Mutations of a nanobody against a carp pyrin domain-containing protein

The target is a pyrin domain-containing protein from Cyprinus carpio: MAYVSEQHLAALDDLDTDKLKRFKWRLKNHYCLSSAALEKADAPDTVDLMMKRFGPEEAVKISVEILRKMNQNHVAEQLEDKHKQTGNRLMLKLSL

The starting nanobody, numbered sequentially along the chain, is: EVQLVESGGGLVQAGGSLRLSCVASGIDLGDYPNAWYRQPPGNERDWVATISDDESKDADSVKGRFTVSRDNAKNTLYLQMNSLEPEDTATYYCWDSLERIWGQGTLVTVSS

The two are predicted to dock like this:
């Protein structure tokens, strides 16, 4: 998984242990991700679980949503901006 | 109203092939990433494959056997499924990332 998965992991690696636990709680309770595998998941495991369930595009969108709900707004914004840059380069060229 | 309608499911023998279709109305599929998901009986709905602007990706569980494509003129997403296995038995759903909606699903049953 190339560039997108690395950007996603970098965002979750910025979370300390407590914040990652709270992130995973929202995954379980608001996005219905399985609690057994998730309870012992570290950041790369969490990315892998989200990729399996949601796929590359939705996994990033869900992480941005959760990070914002946790007031991790600068991390959420960085992840969202990098994800958009990967997909929107040609649109910016056409609109300017 | 935005709608996604899946079709092409059915009963097929192991080793066989099927092609699923998803026709969209009310949105243009080509503007956003589109994806297929599947829900095996008694299990959770999991990602199968995604197509975006310039490439497609698939889940490890189907790698090399399923191909996602899209025909923007017909506003239709396709899933070509080859070398089917009994573990591929599931209801297959089309997903639109902008509206975050599902179709009704199309059942694929793979028998030995």
């Amino acid at each position: 998984m190339a560039y997108v998965s690395e950007q996603h992991l970098a965002a979750l690696d910025d979370l300390d242990t407590d914040k990652l636990k709270r992130f995973k709680w929202r995954l379980k309770n608001h996005y219905c991700l399985s609690s057994a595998a998730l309870e012992k998941a570290d950041a790369p495991d969490t990315v892998d679980l989200m990729m399996k369930r949601f796929g590359p595009e939705e996994a990033v969108k869900i992480s941005v949503e959760i990070l914002r709900k946790m007031n991790q707004n600068h991390v959420a914004e960085q992840l969202e901006d990098k994800h958009k840059q990967t997909g929107n380069r040609l649109m910016l060229k056409l609109s300017l | 109203e935005v709608q996604l309608v899946e079709s092409g499911g059915g009963l097929v023998q192991a080793g066989g092939s099927l092609r699923l279709s998803c026709v969209a109305s009310g949105i243009d599929l080509g503007d956003y990433p589109n994806a297929w998901y599947r829900q095996p009986p008694g299990n959770e709905r999991d990602w199968v494959a995604t197509i975006s602007d310039d490439e497609s990706k698939d889940a490890d569980s189907v790698k090399g056997r399923f191909t996602v494509s899209r025909d923007n003129a017909k506003n239709t997403l396709y899933l070509q499924m080859n070398s089917l296995e009994p573990e591929d038995t599931a209801t297959y759903y089309c997903w639109d990332s902008l509206e975050r909606i599902w179709g009704q699903g199309t059942l694929v049953t793979v028998s030995s």

All structures and changes in binding described here are computed predictions rather than measurements.

The first trial makes D53P/R100Q in the binder, and the variant's predicted affinity decreases. In the starting design, Arg100 of CDR3 forms salt bridges with target Glu58 and Glu65, while Asp53 of CDR2 only grazes target Gly87. The variant cannot be placed reliably on the target. Loss of the positive charge is a plausible cause, although the mutations are not separated. The starting design remains the incumbent, the best so far.

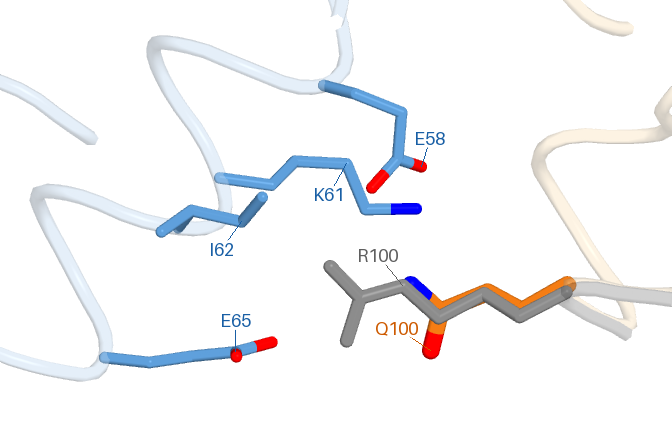
R100Q overlaid on the earlier pose, with the old side chain gray, the new one orange, and target Glu58, Lys61 and Glu65 blue. The close-ups each come from a single predicted structure, whose polar contacts are dashed; the description keeps to bonds found in a majority of the models.

On the next prediction, T50W/R100F would make binding much weaker. Thr50 of CDR2 lies lightly against target Pro56 and Glu57, where tryptophan may not fit, and phenylalanine cannot replace the salt bridges of binder Arg100. No dependable pose emerges to distinguish these explanations.

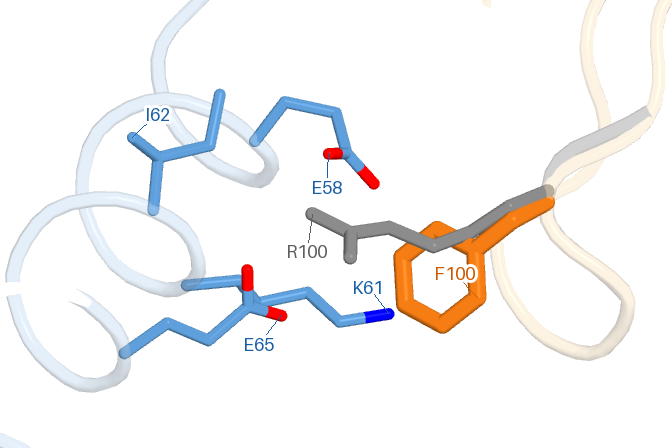
R100F overlaid on the earlier pose, beside target Glu58, Lys61 and Glu65.

P33R/S97Y is expected to give a far worse binder. Pro33 of CDR1 rests against target Glu57, and the backbone of Ser97 in CDR3 hydrogen-bonds to target Lys61. Arginine might seem suited to a neighbouring glutamate, but both mutations add considerable bulk, which may be why the variant finds no convincing placement.

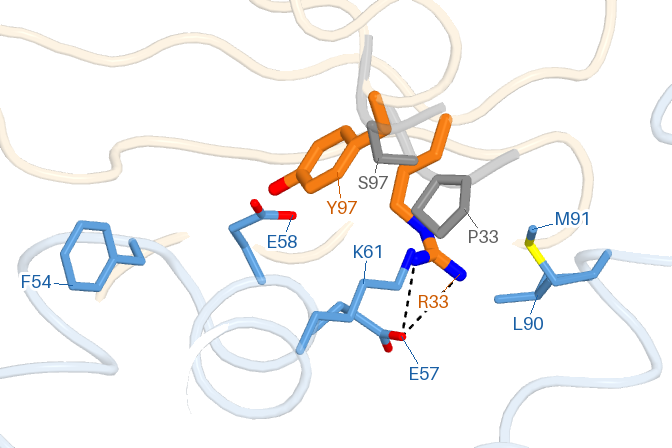
P33R/S97Y with target Glu57, Glu58 and Lys61.

Swapped into the incumbent, Y32H/S97G boosts predicted binding, and both mutations are carried forward. Binder position 32 has no persistent target contact before or after, and Gly97 keeps the backbone hydrogen bond to target Lys61. Nearby, binder Trp95 gains packing against target Glu57, and binder Arg100 against Lys61. Glycine may let CDR3 settle closer, though a contribution from the histidine cannot be excluded.

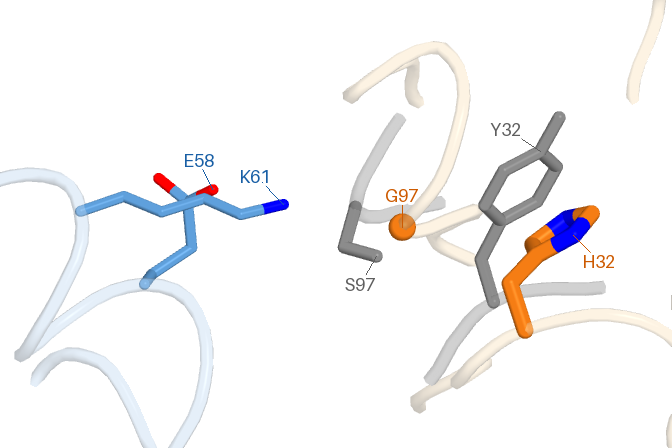
Y32H/S97G with target Glu58 and Lys61.

The predicted affinity of the T50I/W95Y variant falls sharply. Binder Trp95 lies across target Glu57 and Glu58, a surface that the smaller tyrosine ring may cover poorly, and isoleucine enlarges binder position 50 beside target Pro56. The variant's pose is uncertain, and either mutation could be responsible.

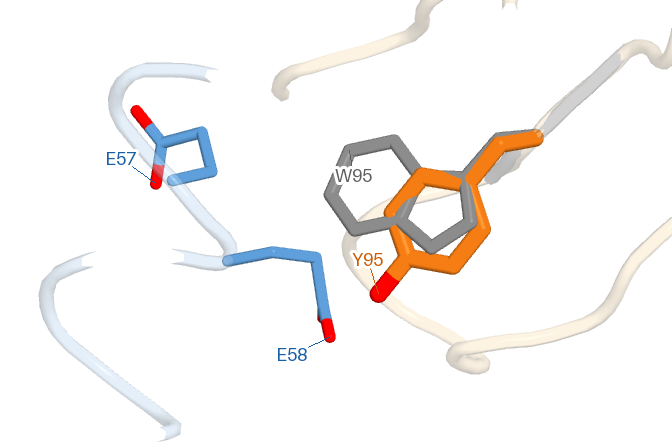
W95Y overlaid on the earlier pose, beside target Glu57 and Glu58.

As modelled, P33L alone would make binding much weaker. The incumbent holds Pro33 against target Glu57, whereas the leucine variant has no reliable pose. Together with the earlier arginine variant, this suggests that CDR1 needs proline's compact shape, its constraint on the backbone, or both.

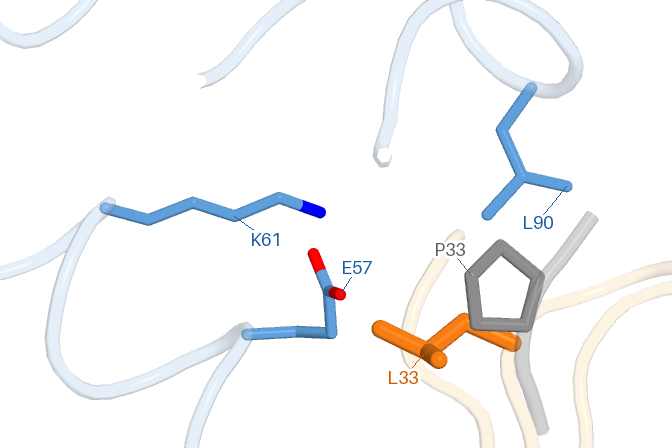
P33L with target Glu57, Lys61 and Leu90.

E55Q/G97A probably gives a worse binder, according to the prediction. Binder position 55 makes no lasting contact in either form. Ala97, however, loses the backbone hydrogen bond to target Lys61, and the packing gained earlier by binder Trp95 and Arg100 disappears. This points to position 97, and perhaps to loop conformation more than size, since the original serine supported that bond.

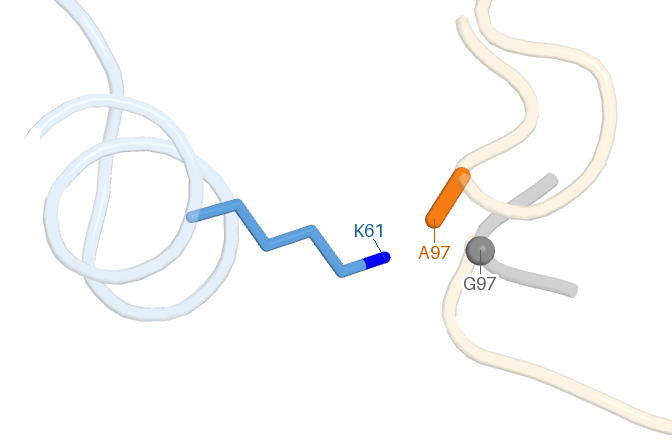
G97A beside target Lys61.

Introduced into the incumbent, K57I strengthens predicted binding and is retained. Lys57 of CDR2 has no stable contact in that design, while isoleucine brushes target Met51 and Pro56, and binder Trp47 gains packing against Met51. A moderately sized nonpolar side chain seems to suit this hydrophobic patch better than a flexible, charged one.

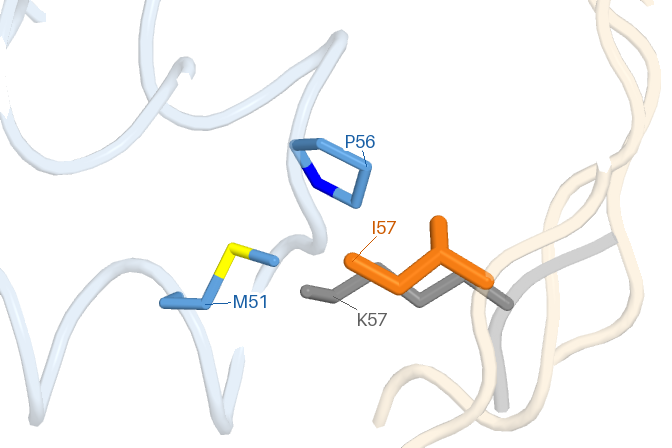
K57I with target Met51 and Pro56.

With E55M/I57W, computed affinity decreases greatly. Binder Met55 packs against target Leu90 and Leu94, and binder Trp57 against target Met1 and Pro56, where their predecessors made only glancing contacts. Yet binder Trp47, Trp95 and Arg100 lose their packing against target Met51, Glu57 and Lys61, respectively. The new contacts appear to come at the expense of more valuable ones.

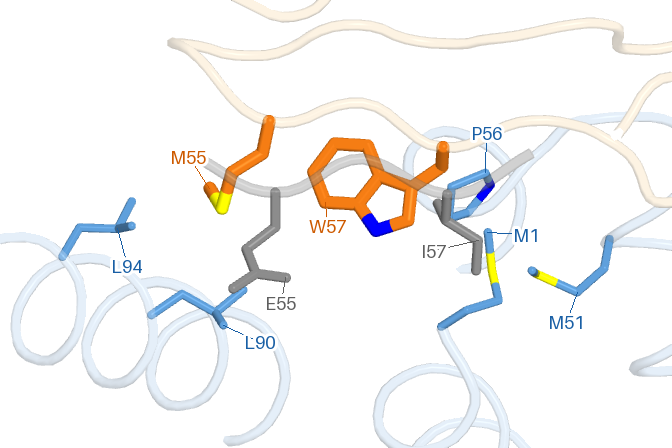
E55M/I57W with target Met1, Met51, Pro56, Leu90 and Leu94.

On this trial's prediction, E55M/R100L would make binding far weaker. Binder Met55 reaches target Leu92, but Leu100 gives up the salt bridges to target Glu58 and Glu65 and scarcely meets target Lys61. The binder shifts, and its Gly97 loses the hydrogen bond to Lys61. A hydrophobic side chain seems a poor match for this charged helical surface.

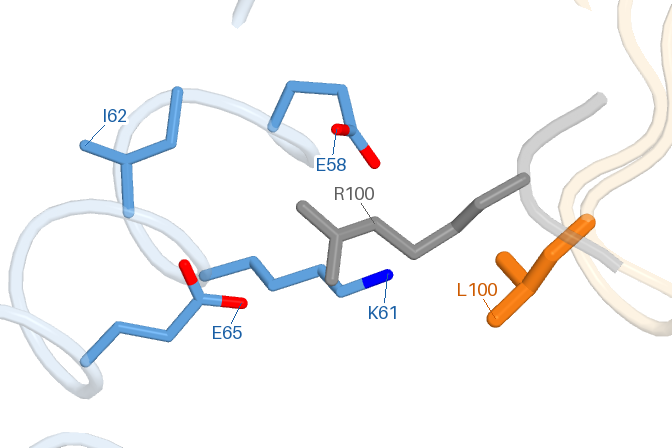
R100L with target Glu58, Lys61, Ile62 and Glu65.

D53S/R100S is predicted to yield a worse binder. Binder position 53 loses only a faint contact with target Gly87, whereas Ser100, short and neutral, merely skims target Glu58 and Lys61. The missing salt bridges are the likelier cause, suggesting that polarity cannot substitute for arginine's reach and charge.

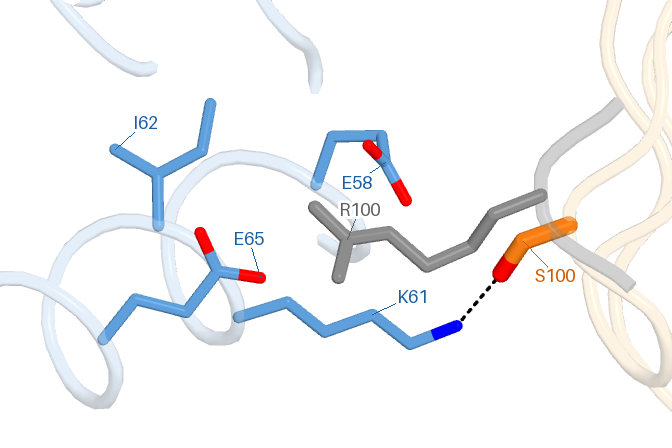
R100S with target Glu58, Lys61, Ile62 and Glu65.

Placed in the incumbent, T50S/E55G leaves predicted binding about the same and is not adopted. Binder Ser50 keeps threonine's packing against target Pro56 and adds target Leu90, which Gly55 still grazes. Binder Ser52 and Asp54 gain packing against target Arg89, and Ser52 bonds to the Leu90 backbone. The contacts do not explain why these additions bring no benefit.

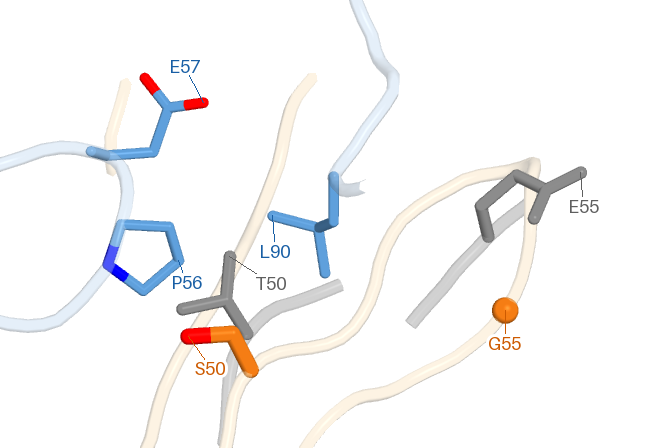
T50S/E55G with target Pro56, Glu57 and Leu90.

The predicted affinity of the S52Y/D53T variant increases greatly, making it the incumbent. Previously these CDR2 positions hardly engaged the target. Tyr52 now hydrogen-bonds to target Glu57 and packs against it and target Asn88, Leu90 and Lys93. Thr53 lies against Asn88, forming backbone and side-chain hydrogen bonds. The backbones of binder Gly30 and His32 also bond to Asn88, and binder Asp54 meets target Arg89. Together, the mutations appear to anchor the binder on a target loop adjoining the helical site.

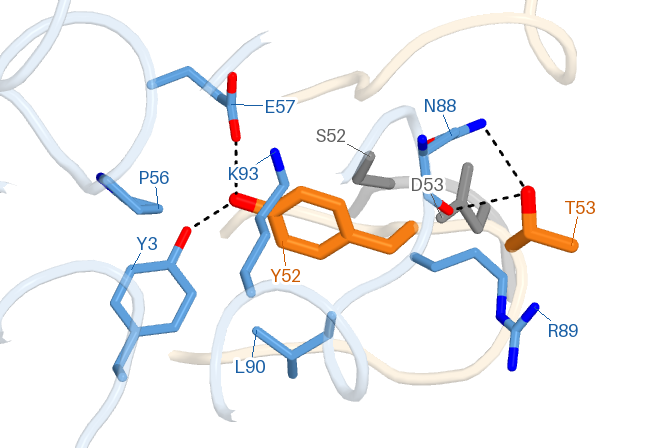
S52Y/D53T with target Glu57, Asn88, Arg89, Leu90 and Lys93.

By the computed result, S56T/R100Q would weaken binding. Binder position 56 loses a marginal contact with target Leu90, and Gln100 exchanges arginine's salt bridges for a hydrogen bond to target Lys61. The binder moves, gaining contact with target Met91 while CDR1 releases target Asn88. Again, a neutral residue at position 100 accompanies a loss.

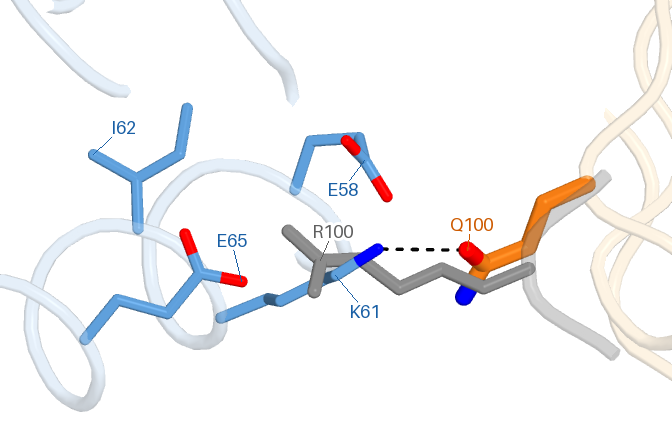
R100Q with target Glu58, Lys61, Ile62 and Glu65.

Y52L is expected to produce a much worse binder. Leucine retains packing against target Leu90 but none of tyrosine's contacts with target Glu57, Asn88 or Lys93, and CDR1 also loses its hold on Asn88. This single mutation isolates the importance of binder Tyr52 and suggests that hydrophobicity alone is insufficient there.

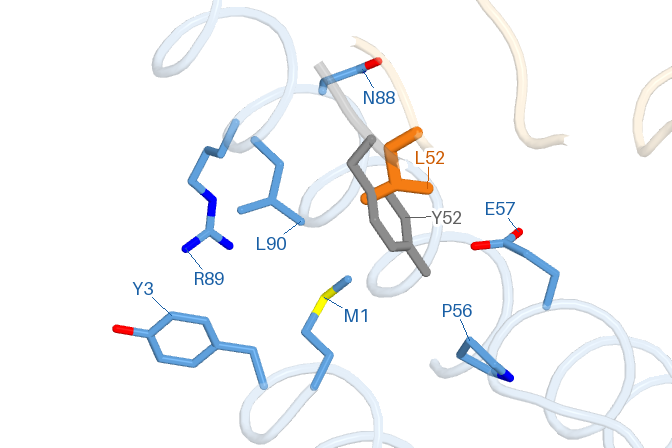
Y52L with target Pro56, Glu57, Asn88 and Leu90.

Swapped into the incumbent, D31L/Y52F impairs modelled binding. Binder position 31 trades a slight contact with target Asn88 for one with target Met91. Binder Phe52 packs against target Leu90 and Met91 but lacks the hydroxyl that bonded to target Glu57. The pose changes and CDR1 parts from Asn88. The hydroxyl may therefore help to position the ring, although D31L could share in the loss.

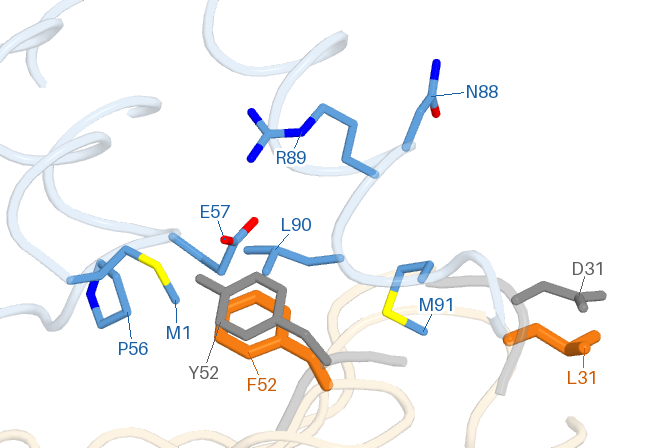
D31L/Y52F with target Glu57, Asn88, Leu90 and Met91.

For T53N/D54N, predicted affinity drops steeply. In the incumbent, Thr53 bonds to target Asn88, while Asp54 forms a salt bridge with target Arg89 and hydrogen bonds to the backbone of target Leu90 and Met91. Neither asparagine maintains a contact, and CDR1 loses its bonds to Asn88. Threonine's shape, aspartate's charge or both seem necessary for holding this loop.

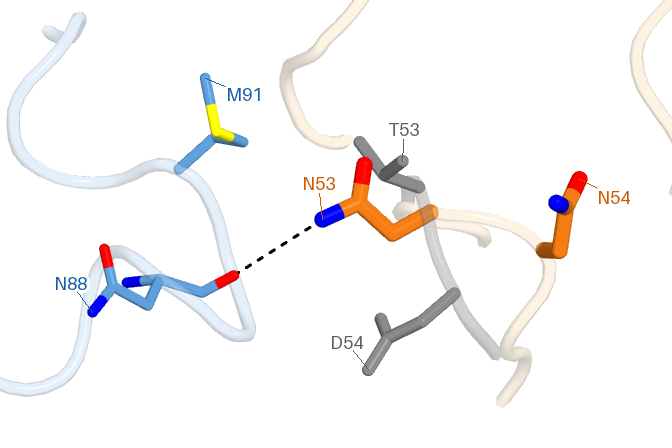
T53N/D54N, with the earlier binder overlaid on the new pose, beside target Asn88 and Met91.

As predicted here, Y52F/R100E would make binding far weaker. Binder Glu100 forms a salt bridge with target Lys61, but forfeits those of arginine and brings a negative charge close to target Glu58. In the altered pose, binder Phe52 lies against target Met1 and CDR1 leaves target Asn88. Charge repulsion and the missing hydroxyl may both contribute.

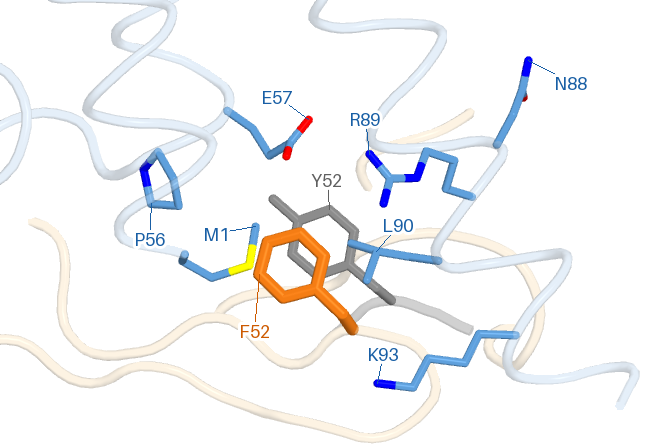
Y52F with target Met1, Glu57, Asn88 and Leu90.

D31Y/T50K is computed to be a much worse binder. In the incumbent, Asp31 only brushes target Asn88, while Thr50 sits against target Pro56. The variant has no trustworthy pose. Crowding at binder position 50 would fit the tryptophan, isoleucine and lysine results and the tolerance of serine, though none was tested alone.

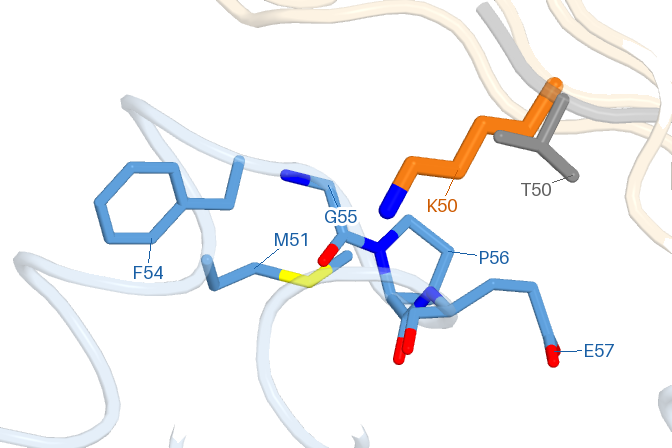
T50K overlaid on the earlier pose, beside target Phe54, Pro56 and Glu57.

The best design overall carries Y32H/S52Y/D53T/K57I/S97G, has a confidently modelled interface, and is predicted to bind far better than the start. Its sequence is: EVQLVESGGGLVQAGGSLRLSCVASGIDLGDHPNAWYRQPPGNERDWVATIYTDESIDADSVKGRFTVSRDNAKNTLYLQMNSLEPEDTATYYCWDGLERIWGQGTLVTVSS

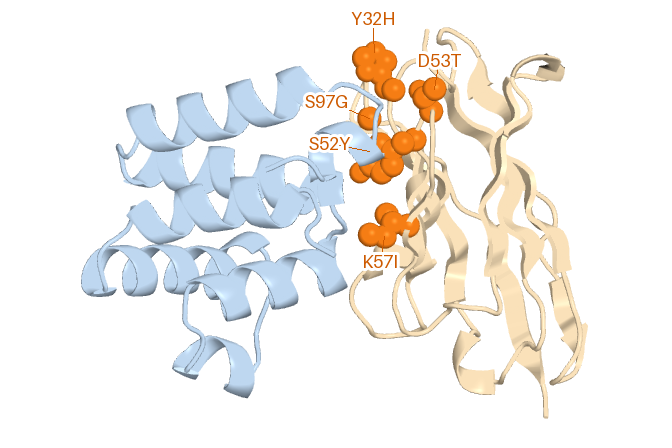
The final complex, with the target pale blue, the binder pale orange, and side chains that differ from the start as orange spheres.

The predictions favor a binder that joins the target's helical surface to its Asn88 loop. In the binder framework, Tyr37 and Trp47 cover the target region around Phe54, and acidic Glu44 and Asp46 meet target Arg53, although no trial varies them. CDR3 does best with broad, aromatic Trp95 over target Glu57 and Glu58, glycine at 97 beside target Lys61, and long, positive Arg100 reaching target Glu58 and Glu65. In CDR2, the favored residues are Tyr52, with both ring and hydroxyl, small polar Thr53 against target Asn88, acidic Asp54 against target Arg89, and aliphatic Ile57 near target Met51. CDR1 fares best with compact Pro33. The predictions argue against removing the positive charge at binder position 100, enlarging positions 33, 50 or 97, or adding hydrophobic bulk at 55 and 57 that displaces existing packing, with the caution that most of these preferences are inferred from paired mutations.